The target was a bacterial thymidylate kinase.

Target sequence: MLLLKVLTCLLYGNIKLKTAVEYKGGSKQMQRGKFVTFEGVDGTGKTTQSRLLGQSLEAQGIKVLILREPGGTAISEKIRDILLDASQHNMTAETEVLLFEAARAQIVREVIRPALDLGTWVICDRFMDSTVAYQGYGRGLGLELIDQLNNFAVGGTKPDLTVLLQLPPESRAERLEKRHELEAADRLDGESEDFRSEVDRGFRALAAREPGRFSCIETQGTKEETAGLVLELVRRLLL

Starting minibinder sequence: DVQIIMLPDGKSAKVYVRFIEDFFVVHSKSATFDLLKPGITKTFIFDKNPDDYVEVEITSFNPDTGRIELDIDRHKKN

The predicted pose of the binder on its target:
């Protein structure tokens, strides 16, 4: 197996770059990259933390790709367009999960697995665990079926670390104050509150089921403080 | 983002081109240079915007050292 050489360039607007890559005989086979996922409900800072972790790792000389699901391939971005458009109206839960899994199957084989094999780390904003939490617990689909679909889609390419970002428990007084400020919306949110509770239960169940893969962080401090905690977790993957 | 890997035959390479928006990879394409010969070019179009494309050209290859020289041109209209 020939040694991989990675060339990274930032492409803004019209750019012309002359560069060179050199392979030397006797080079060792590259170590496989690490796969890190961020999970949690919206508003926990997954996108920000994905970016900050990627920046920190690149500052240490580690090549990183940052992905989000659904998306990241030509096919998966088209699926994303369908999910974002139809998910608000007529899409059945079964169609929704199959589209998420189709997008996942594509990005795993086209982007994630090749990148990891090249020694490139992958950070993914949502992955297989989101489908269990949202479609399994939230939509009430069968968990055994969703696990089978996930196993098929990921084909053995599982995260090395899943960082579950959680908001601190909201006090009853804070919850009541929010409802007062959004009174008209709160009257229509009964189902969405039950949905959110089931999603949160799903993430907790996943973390309890796989404590070796999951690490939970409550996002109480600044984004920089949270990024520091994330980097400490990731440091163990660097050993 | 552009990555290139020499294949086991020592004379061909696979190239990956990834289009990034807001730090996320949103599009990825790959192709194989079946021969690392000067002047061979591969073009990678961002499917959502055909005026946004990347050309990767082999400008030289030294099989004794394994050195590959490349011109990478990105063209984006607005």
């Amino acid at each position: 197996m020939l040694l991989l050489k990675v060339l990274t360039c930032l492409l803004y607007g019209n750019i012309k770059l002359k560069t060179a890559v050199e392979y030397k005989g006797g080079s060792k086979q590259m170590q496989r990259g690490k796969f890190v996922t961020f999970e949690g409900v919206d508003g926990t800072g997954k996108t920000t933390q994905s970016r900050l972790l990627g920046q920190s790792l690149e500052a240490q000389g580690i090549k990183v790709l940052i992905l989000r699901e659904p998306g990241g391939t030509a096919i998966s971005e088209k699926i994303r367009d369908i999910l974002l458009d139809a998910s608000q109206h007529n899409m059945t839960a079964e169609t929704e999960v199959l589209l998420f899994e189709a997008a996942r199957a594509q990005i795993v084989r086209e982007v994630i697995r090749p990148a990891l094999d090249l020694g490139t780390w992958v950070i993914c904003d949502r992955f297989m665990d989101s489908t269990v939490a949202y479609q399994g617990y939230g939509r009430g689909l069968g968990l055994e079926l969703i696990d089978q679909l996930n196993n098929f889609a990921v084909g053995g390419t599982k995260p090395d670390l899943t960082v579950l970002l959680q908001l601190p428990p909201e006090s009853r007084a804070e919850r009541l104050e929010k409802r007062h400020e959004l009174e008209a919306a709160d009257r229509l949110d009964g189902e969405s509150e039950d949905f959110r509770s089931e999603v949160d239960r799903g993430f907790r169940a996943l973390a309890a089921r796989e404590p070796g893969r999951f690490s939970c962080i409550e996002t109480q401090g600044t984004k920089e403080e949270t990024a520091g905690l994330v980097l400490e977790l990731v440091r163990r993957l660097l050993l | 983002d552009v990555q290139i890997i020499m294949l086991p035959d020592g004379k061909s390479a696979k190239v990956y081109v990834r289009f990034i928006e807001d730090f996320f990879v949103v599009h990825s394409k790959s192709a194989t240079f079946d021969l690392l010969k000067p002047g061979i070019t591969k073009t990678f179009i961002f499917d959502k915007n055909p005026d946004d494309y990347v050309e990767v050209e082999i400008t030289s290859f030294n099989p004794d050292t394994g050195r590959i020289e490349l011109d990478i041109d990105r063209h984006k209209k607005n």

Every structure and change in binding described here was computed, and none was measured.

## Design 1: Val25Arg

Binder Val25, in strand 3, lay against target Leu65 and Leu67 and shared a backbone hydrogen bond with Ile66. With Val25Arg in the binder, the complex was predicted to be far less stable than with the starting design. No reliable bound structure emerged. A long, charged side chain probably could not be accommodated between the leucines. Valine stayed.

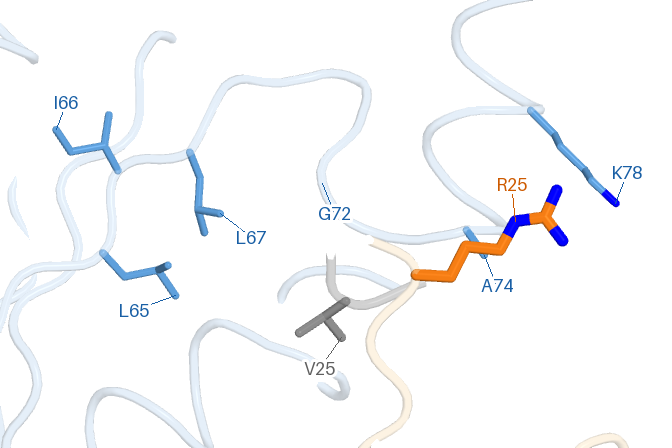
Val25Arg near target Leu65, Ile66 and Leu67, with the old side chain gray, the new one orange and target residues blue. Dashes in these pictures mark polar contacts in a single prediction; the text follows the consensus of the predictions, so the two can differ.

## Design 2: Gln3Glu

In strand 1, binder Gln3 touched target Leu118 and hydrogen-bonded to Thr120. Introducing Gln3Glu left the predicted affinity about where it was. Glutamate kept both contacts and reached target Lys63, while binder Ile4 lost a backbone hydrogen bond to target Tyr23. The similar shape apparently sufficed in this setting. The swap was not kept.

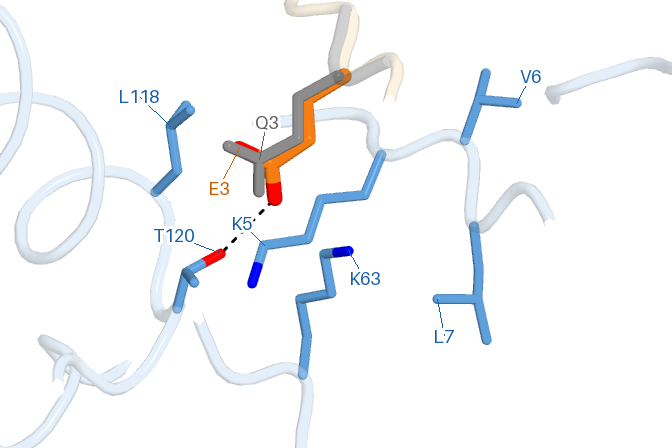
Gln3Glu with target Lys63, Leu118 and Thr120.

## Design 3: Arg18Trp

Binder Arg18, in strand 2, rested on target Leu65. The computed call on Arg18Trp was better binding than the starting design. Tryptophan retained target Leu65 and added Val111, suggesting that a broad ring covered this hydrophobic patch better than a flexible, charged chain. Nearby, binder Val26 met target Glu77 and binder Ser28 hydrogen-bonded to target Glu110, though binder Ile4 lost its backbone bond to target Tyr23. This became the best design so far.

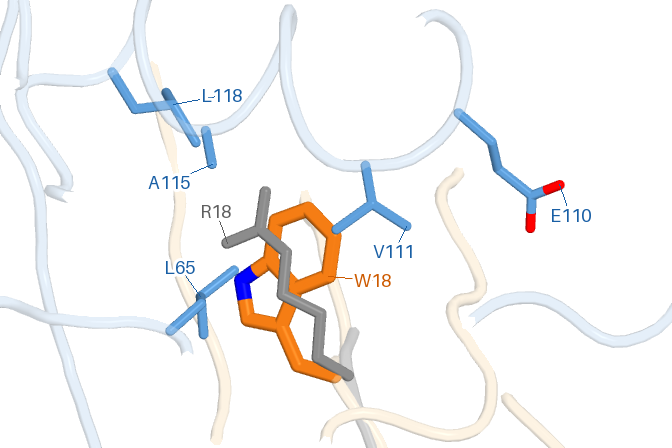
Arg18Trp with target Leu65, Glu110 and Val111.

## Design 4: His27Gly

Binder His27, in strand 3, sat against target Ala74. The His27Gly variant was a stronger predicted binder than the best design so far. Glycine only grazed target Gly72, Thr73 and Ala74. Elsewhere, target Tyr23 gained backbone hydrogen bonds with binder Ile4 and Met6 and contact with binder Ile68, while binder Arg67 slipped off target Glu22. Removing the ring may have relieved crowding and let the binder settle. The swap was carried forward with Arg18Trp.

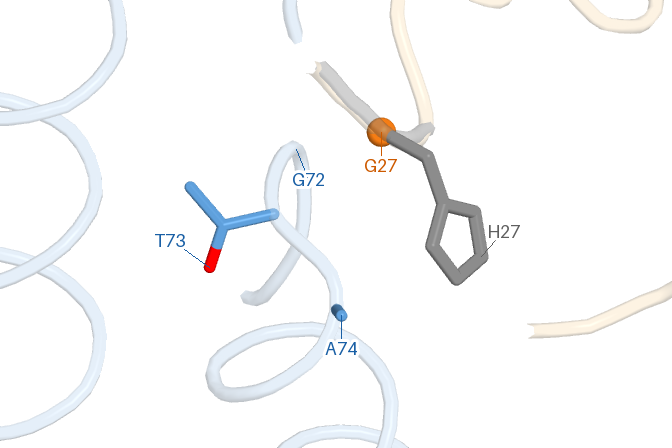
His27Gly beside target Gly72, Thr73 and Ala74.

## Design 5: Ile4Met

Binder Ile4, in strand 1, touched target Leu7 and made backbone hydrogen bonds to it and to Tyr23. After Ile4Met, the binder showed a modelled gain in affinity over the best design so far. Methionine had the same partners, so the local contacts did not explain the gain, although its flexibility may have eased the fit. Binder Asp1 gained a hydrogen bond to the target Leu11 backbone, and binder Met6 lost its bond to target Tyr23. The swap was kept, giving Ile4Met/Arg18Trp/His27Gly.

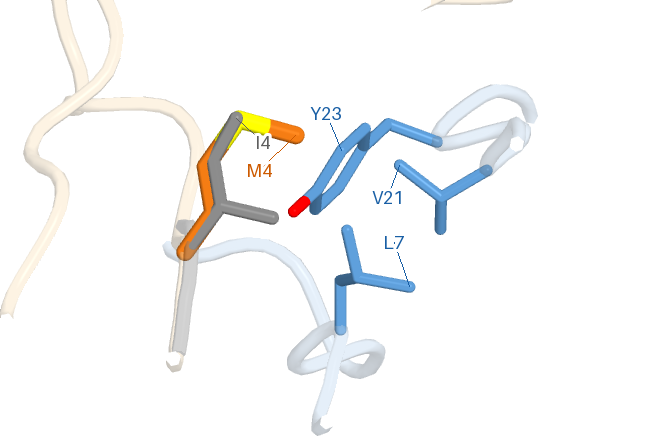
Ile4Met among target Leu7, Val21 and Tyr23.

## Design 6: Gly27Tyr

Binder Gly27 lay just within reach of target Gly72, Thr73 and Ala74. The Gly27Tyr variant showed much poorer predicted binding. Tyrosine pressed on target Ala74, and the binder's first two residues lost contacts with target Cys9, Leu10 and Leu11. As with histidine, a ring here seemed to hinder the binder's seating, with effects well beyond the site. Glycine stayed.

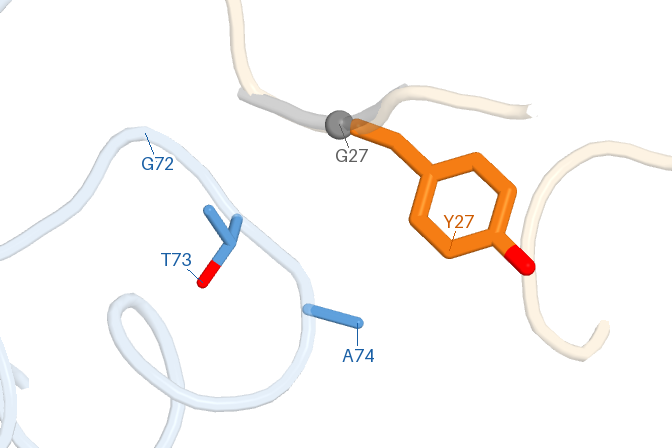
Gly27Tyr beside target Gly72, Thr73 and Ala74.

## Design 7: Asp1Met

At the binder's N-terminus, Asp1 touched target Leu10, hydrogen-bonded to the Leu11 backbone and formed a salt bridge with Lys63. With Asp1Met, the complex was expected to be about as stable as before. Methionine lay against target Thr8, Leu10 and Leu65, and contacts along binder strand 6 shifted. The new packing plausibly offset the lost polar bonds. Aspartate was retained.

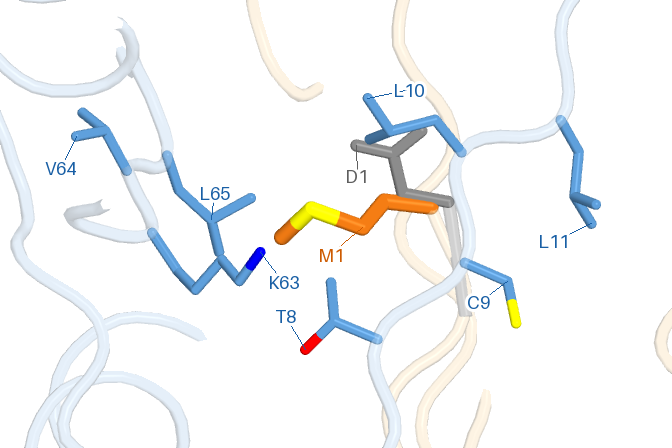
Asp1Met with target Thr8, Leu10, Leu11, Lys63 and Leu65.

## Design 8: Arg67Val

Binder Arg67, in strand 6, made only glancing contact with target Ala20, Val21 and Glu22. Introducing Arg67Val lowered the predicted affinity. Valine sat against target Glu22 and some contacts formed elsewhere, but binder Asp1 and Val2 lost contacts with target Cys9, Leu10 and Leu11. Arginine may have offered a favorable charge near the target glutamate even without a salt bridge. The swap was dropped.

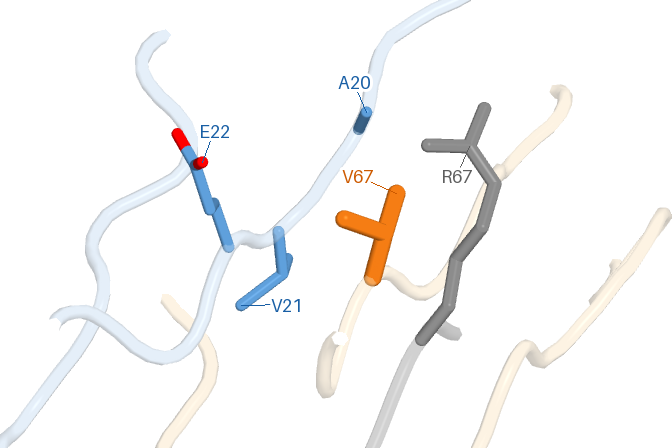
Arg67Val alongside target Ala20, Val21 and Glu22.

## Design 9: Phe23Val

Binder Phe23, in the loop before strand 3, leaned on target Arg51. For Phe23Val, the predicted call was no real difference from the best design so far. Valine still reached target Arg51 and also touched Ile66, so the aromatic ring appeared dispensable. The swap was not carried forward.

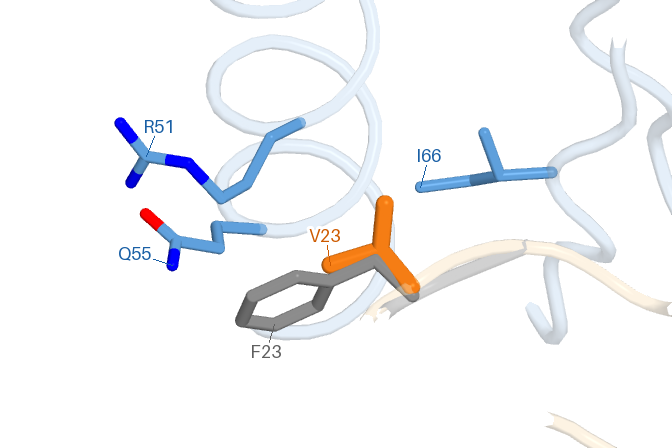
Phe23Val near target Arg51, Gln55 and Ile66.

## Design 10: Leu70Phe

Binder Leu70, in strand 6, contacted target Leu7 and Thr19 and paired with the Thr19 backbone. The Leu70Phe variant was essentially no different from the best design so far in computed binding. Phenylalanine preserved those contacts and added target Val21. Among other shifts, binder Met4 lost its packing against target Leu7, so the larger side chain may simply have traded one contact for another. Leucine stayed.

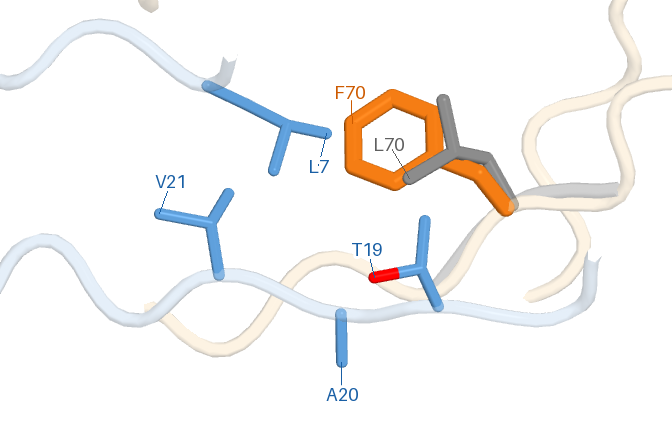
Leu70Phe with target Leu7, Thr19 and Val21.

## Design 11: Gln3Glu

In the best design so far, binder Gln3 nestled against target Val6, Thr8 and Leu118 and hydrogen-bonded to Thr8 and Thr120. After Gln3Glu, this binder showed a predicted loss in affinity. Glutamate kept target Leu118 and Thr120, touched Lys63 and formed a salt bridge with Lys5, but gave up Val6 and Thr8.

The same swap had been neutral in the starting design, where glutamine lacked those last contacts. It probably had more to lose now, and the salt bridge did not appear to compensate. Glutamine was retained.

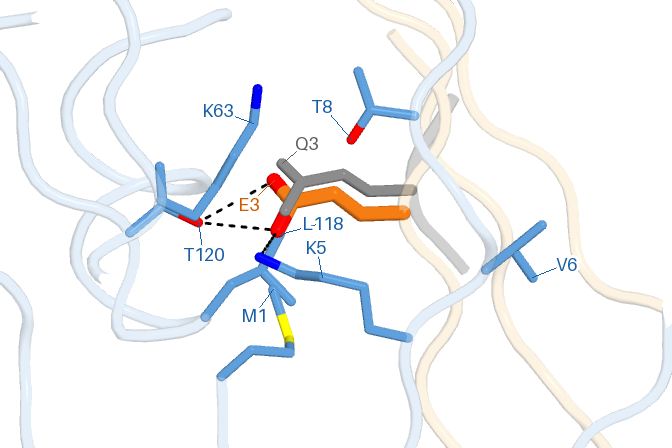
Gln3Glu among target Lys5, Val6, Thr8, Leu118 and Thr120.

## Design 12: Gln3Ile

Binder Gln3 linked target Thr8 and Thr120 by hydrogen bonds while lying against Val6 and Leu118. The Gln3Ile variant showed far poorer modelled binding. It could not be placed on the target with confidence, so its contacts were unknown. Isoleucine's branched, nonpolar side chain cannot hydrogen-bond to threonine, which was a likely cause. The swap was set aside.

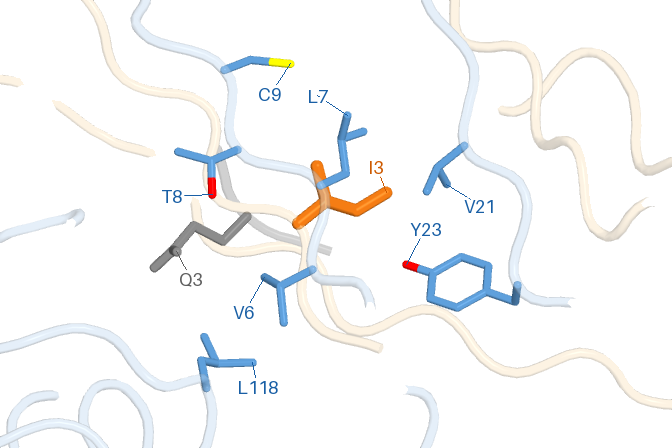
Gln3Ile laid onto the earlier design's pose, near target Val6, Thr8 and Leu118.

## Design 13: Gln3His

This swap put an imidazole ring in place of the binder Gln3 amide, the partner of target Thr8 and Thr120. With Gln3His, the complex was predicted to be much less stable. Histidine kept only target Leu118. Binder Asp1 gained a hydrogen bond to target Thr8 but lost Leu10, Leu11 and Lys63. Polarity alone seemed insufficient, perhaps because the ring could not match glutamine's reach and geometry. Glutamine again stayed.

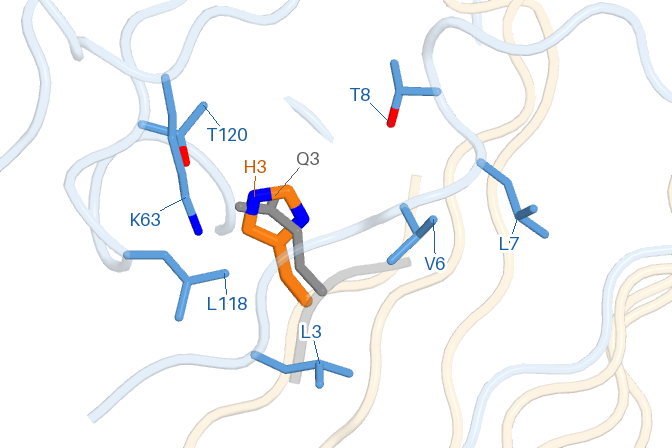
Gln3His with target Val6, Thr8, Leu118 and Thr120.

## Design 14: Trp18Arg

Binder Trp18 covered target Leu65 and Val111, and this swap restored the starting residue. The computed call on Trp18Arg was far worse binding than the best design so far. Arginine touched only target Leu65, and binder Ser28 lost its hydrogen bond to target Glu110. A salt bridge between binder Lys48 and target Glu77 returned but evidently did not make up the difference. The reversal supported the value of a large hydrophobic surface here, and tryptophan remained.

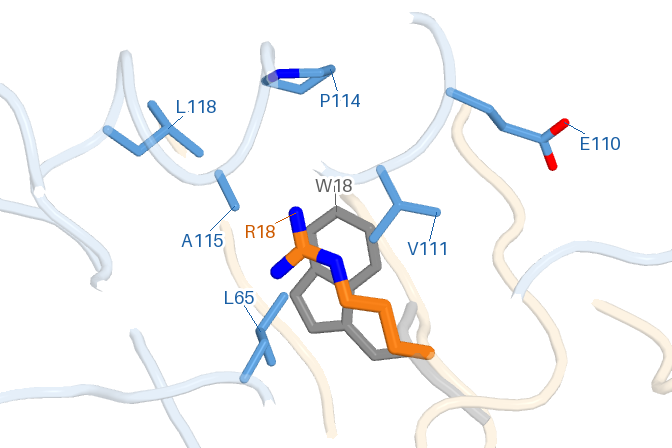
Trp18Arg with target Leu65, Glu110 and Val111.

## Design 15: Asp47Glu

Binder Asp47, in a loop, rested against target Ala74. Introducing Asp47Glu kept the predicted affinity roughly level. Glutamate only brushed that alanine, and binder Met6 regained a backbone hydrogen bond to target Tyr23. With the charge conserved, the exact fit of this side chain seemed to matter little. The swap was not kept.

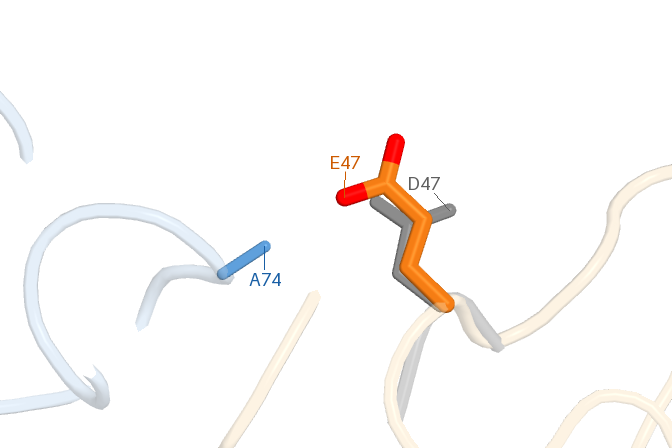
Asp47Glu next to target Ala74.

## Design 16: Ile68Met

Binder Ile68, in strand 6, paired with the backbone of target Val21 and touched Tyr23. The Ile68Met variant was predicted to bind about as well as the best design so far. Methionine kept both interactions and added side-chain contact with target Val21, while binder Thr65 lost its backbone bond to target Lys24. Either hydrophobic residue appeared to support the strand pairing. Isoleucine stayed.

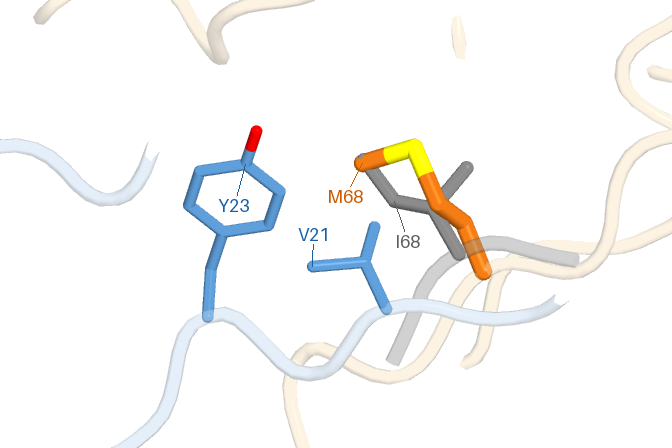
Ile68Met beside target Val21 and Tyr23.

## The best design and what the target favored

The best design overall was Design 5, Ile4Met/Arg18Trp/His27Gly. It was predicted to bind far better than the starting design, and its interface was modelled with confidence.

Final sequence: DVQMIMLPDGKSAKVYVWFIEDFFVVGSKSATFDLLKPGITKTFIFDKNPDDYVEVEITSFNPDTGRIELDIDRHKKN

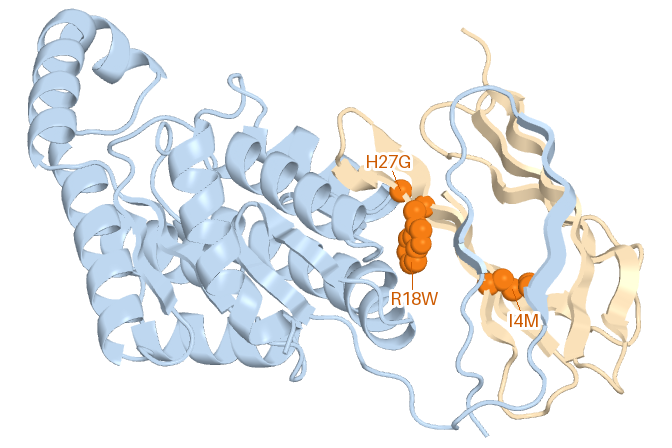
The whole final complex, with the target pale blue, the binder pale orange and the side chains that differ from the start as orange spheres.

The predictions favored a binder that paired its strands with the target's backbone. Binder strand 1 paired with target Leu7 and Cys9, strand 6 ran along target Ile15 to Tyr23, and strand 3 paired with target Ile66.

On that frame, they favored a large aromatic at binder position 18, over target Leu65 and Val111, and a compact hydrophobic residue at 25, against target Leu65 and Leu67. Binder position 3 did best with glutamine, bonding to target Thr8 and Thr120. Glycine was preferred at 27, methionine over isoleucine at 4, and arginine over valine at 67. Binder positions 1, 23, 47, 68 and 70 each tolerated the one alternative tried, without gain.

The predictions argued against arginine at binder positions 18 and 25, rings at 27, and isoleucine or histidine at 3, where glutamate also became costly once glutamine had engaged target Val6 and Thr8.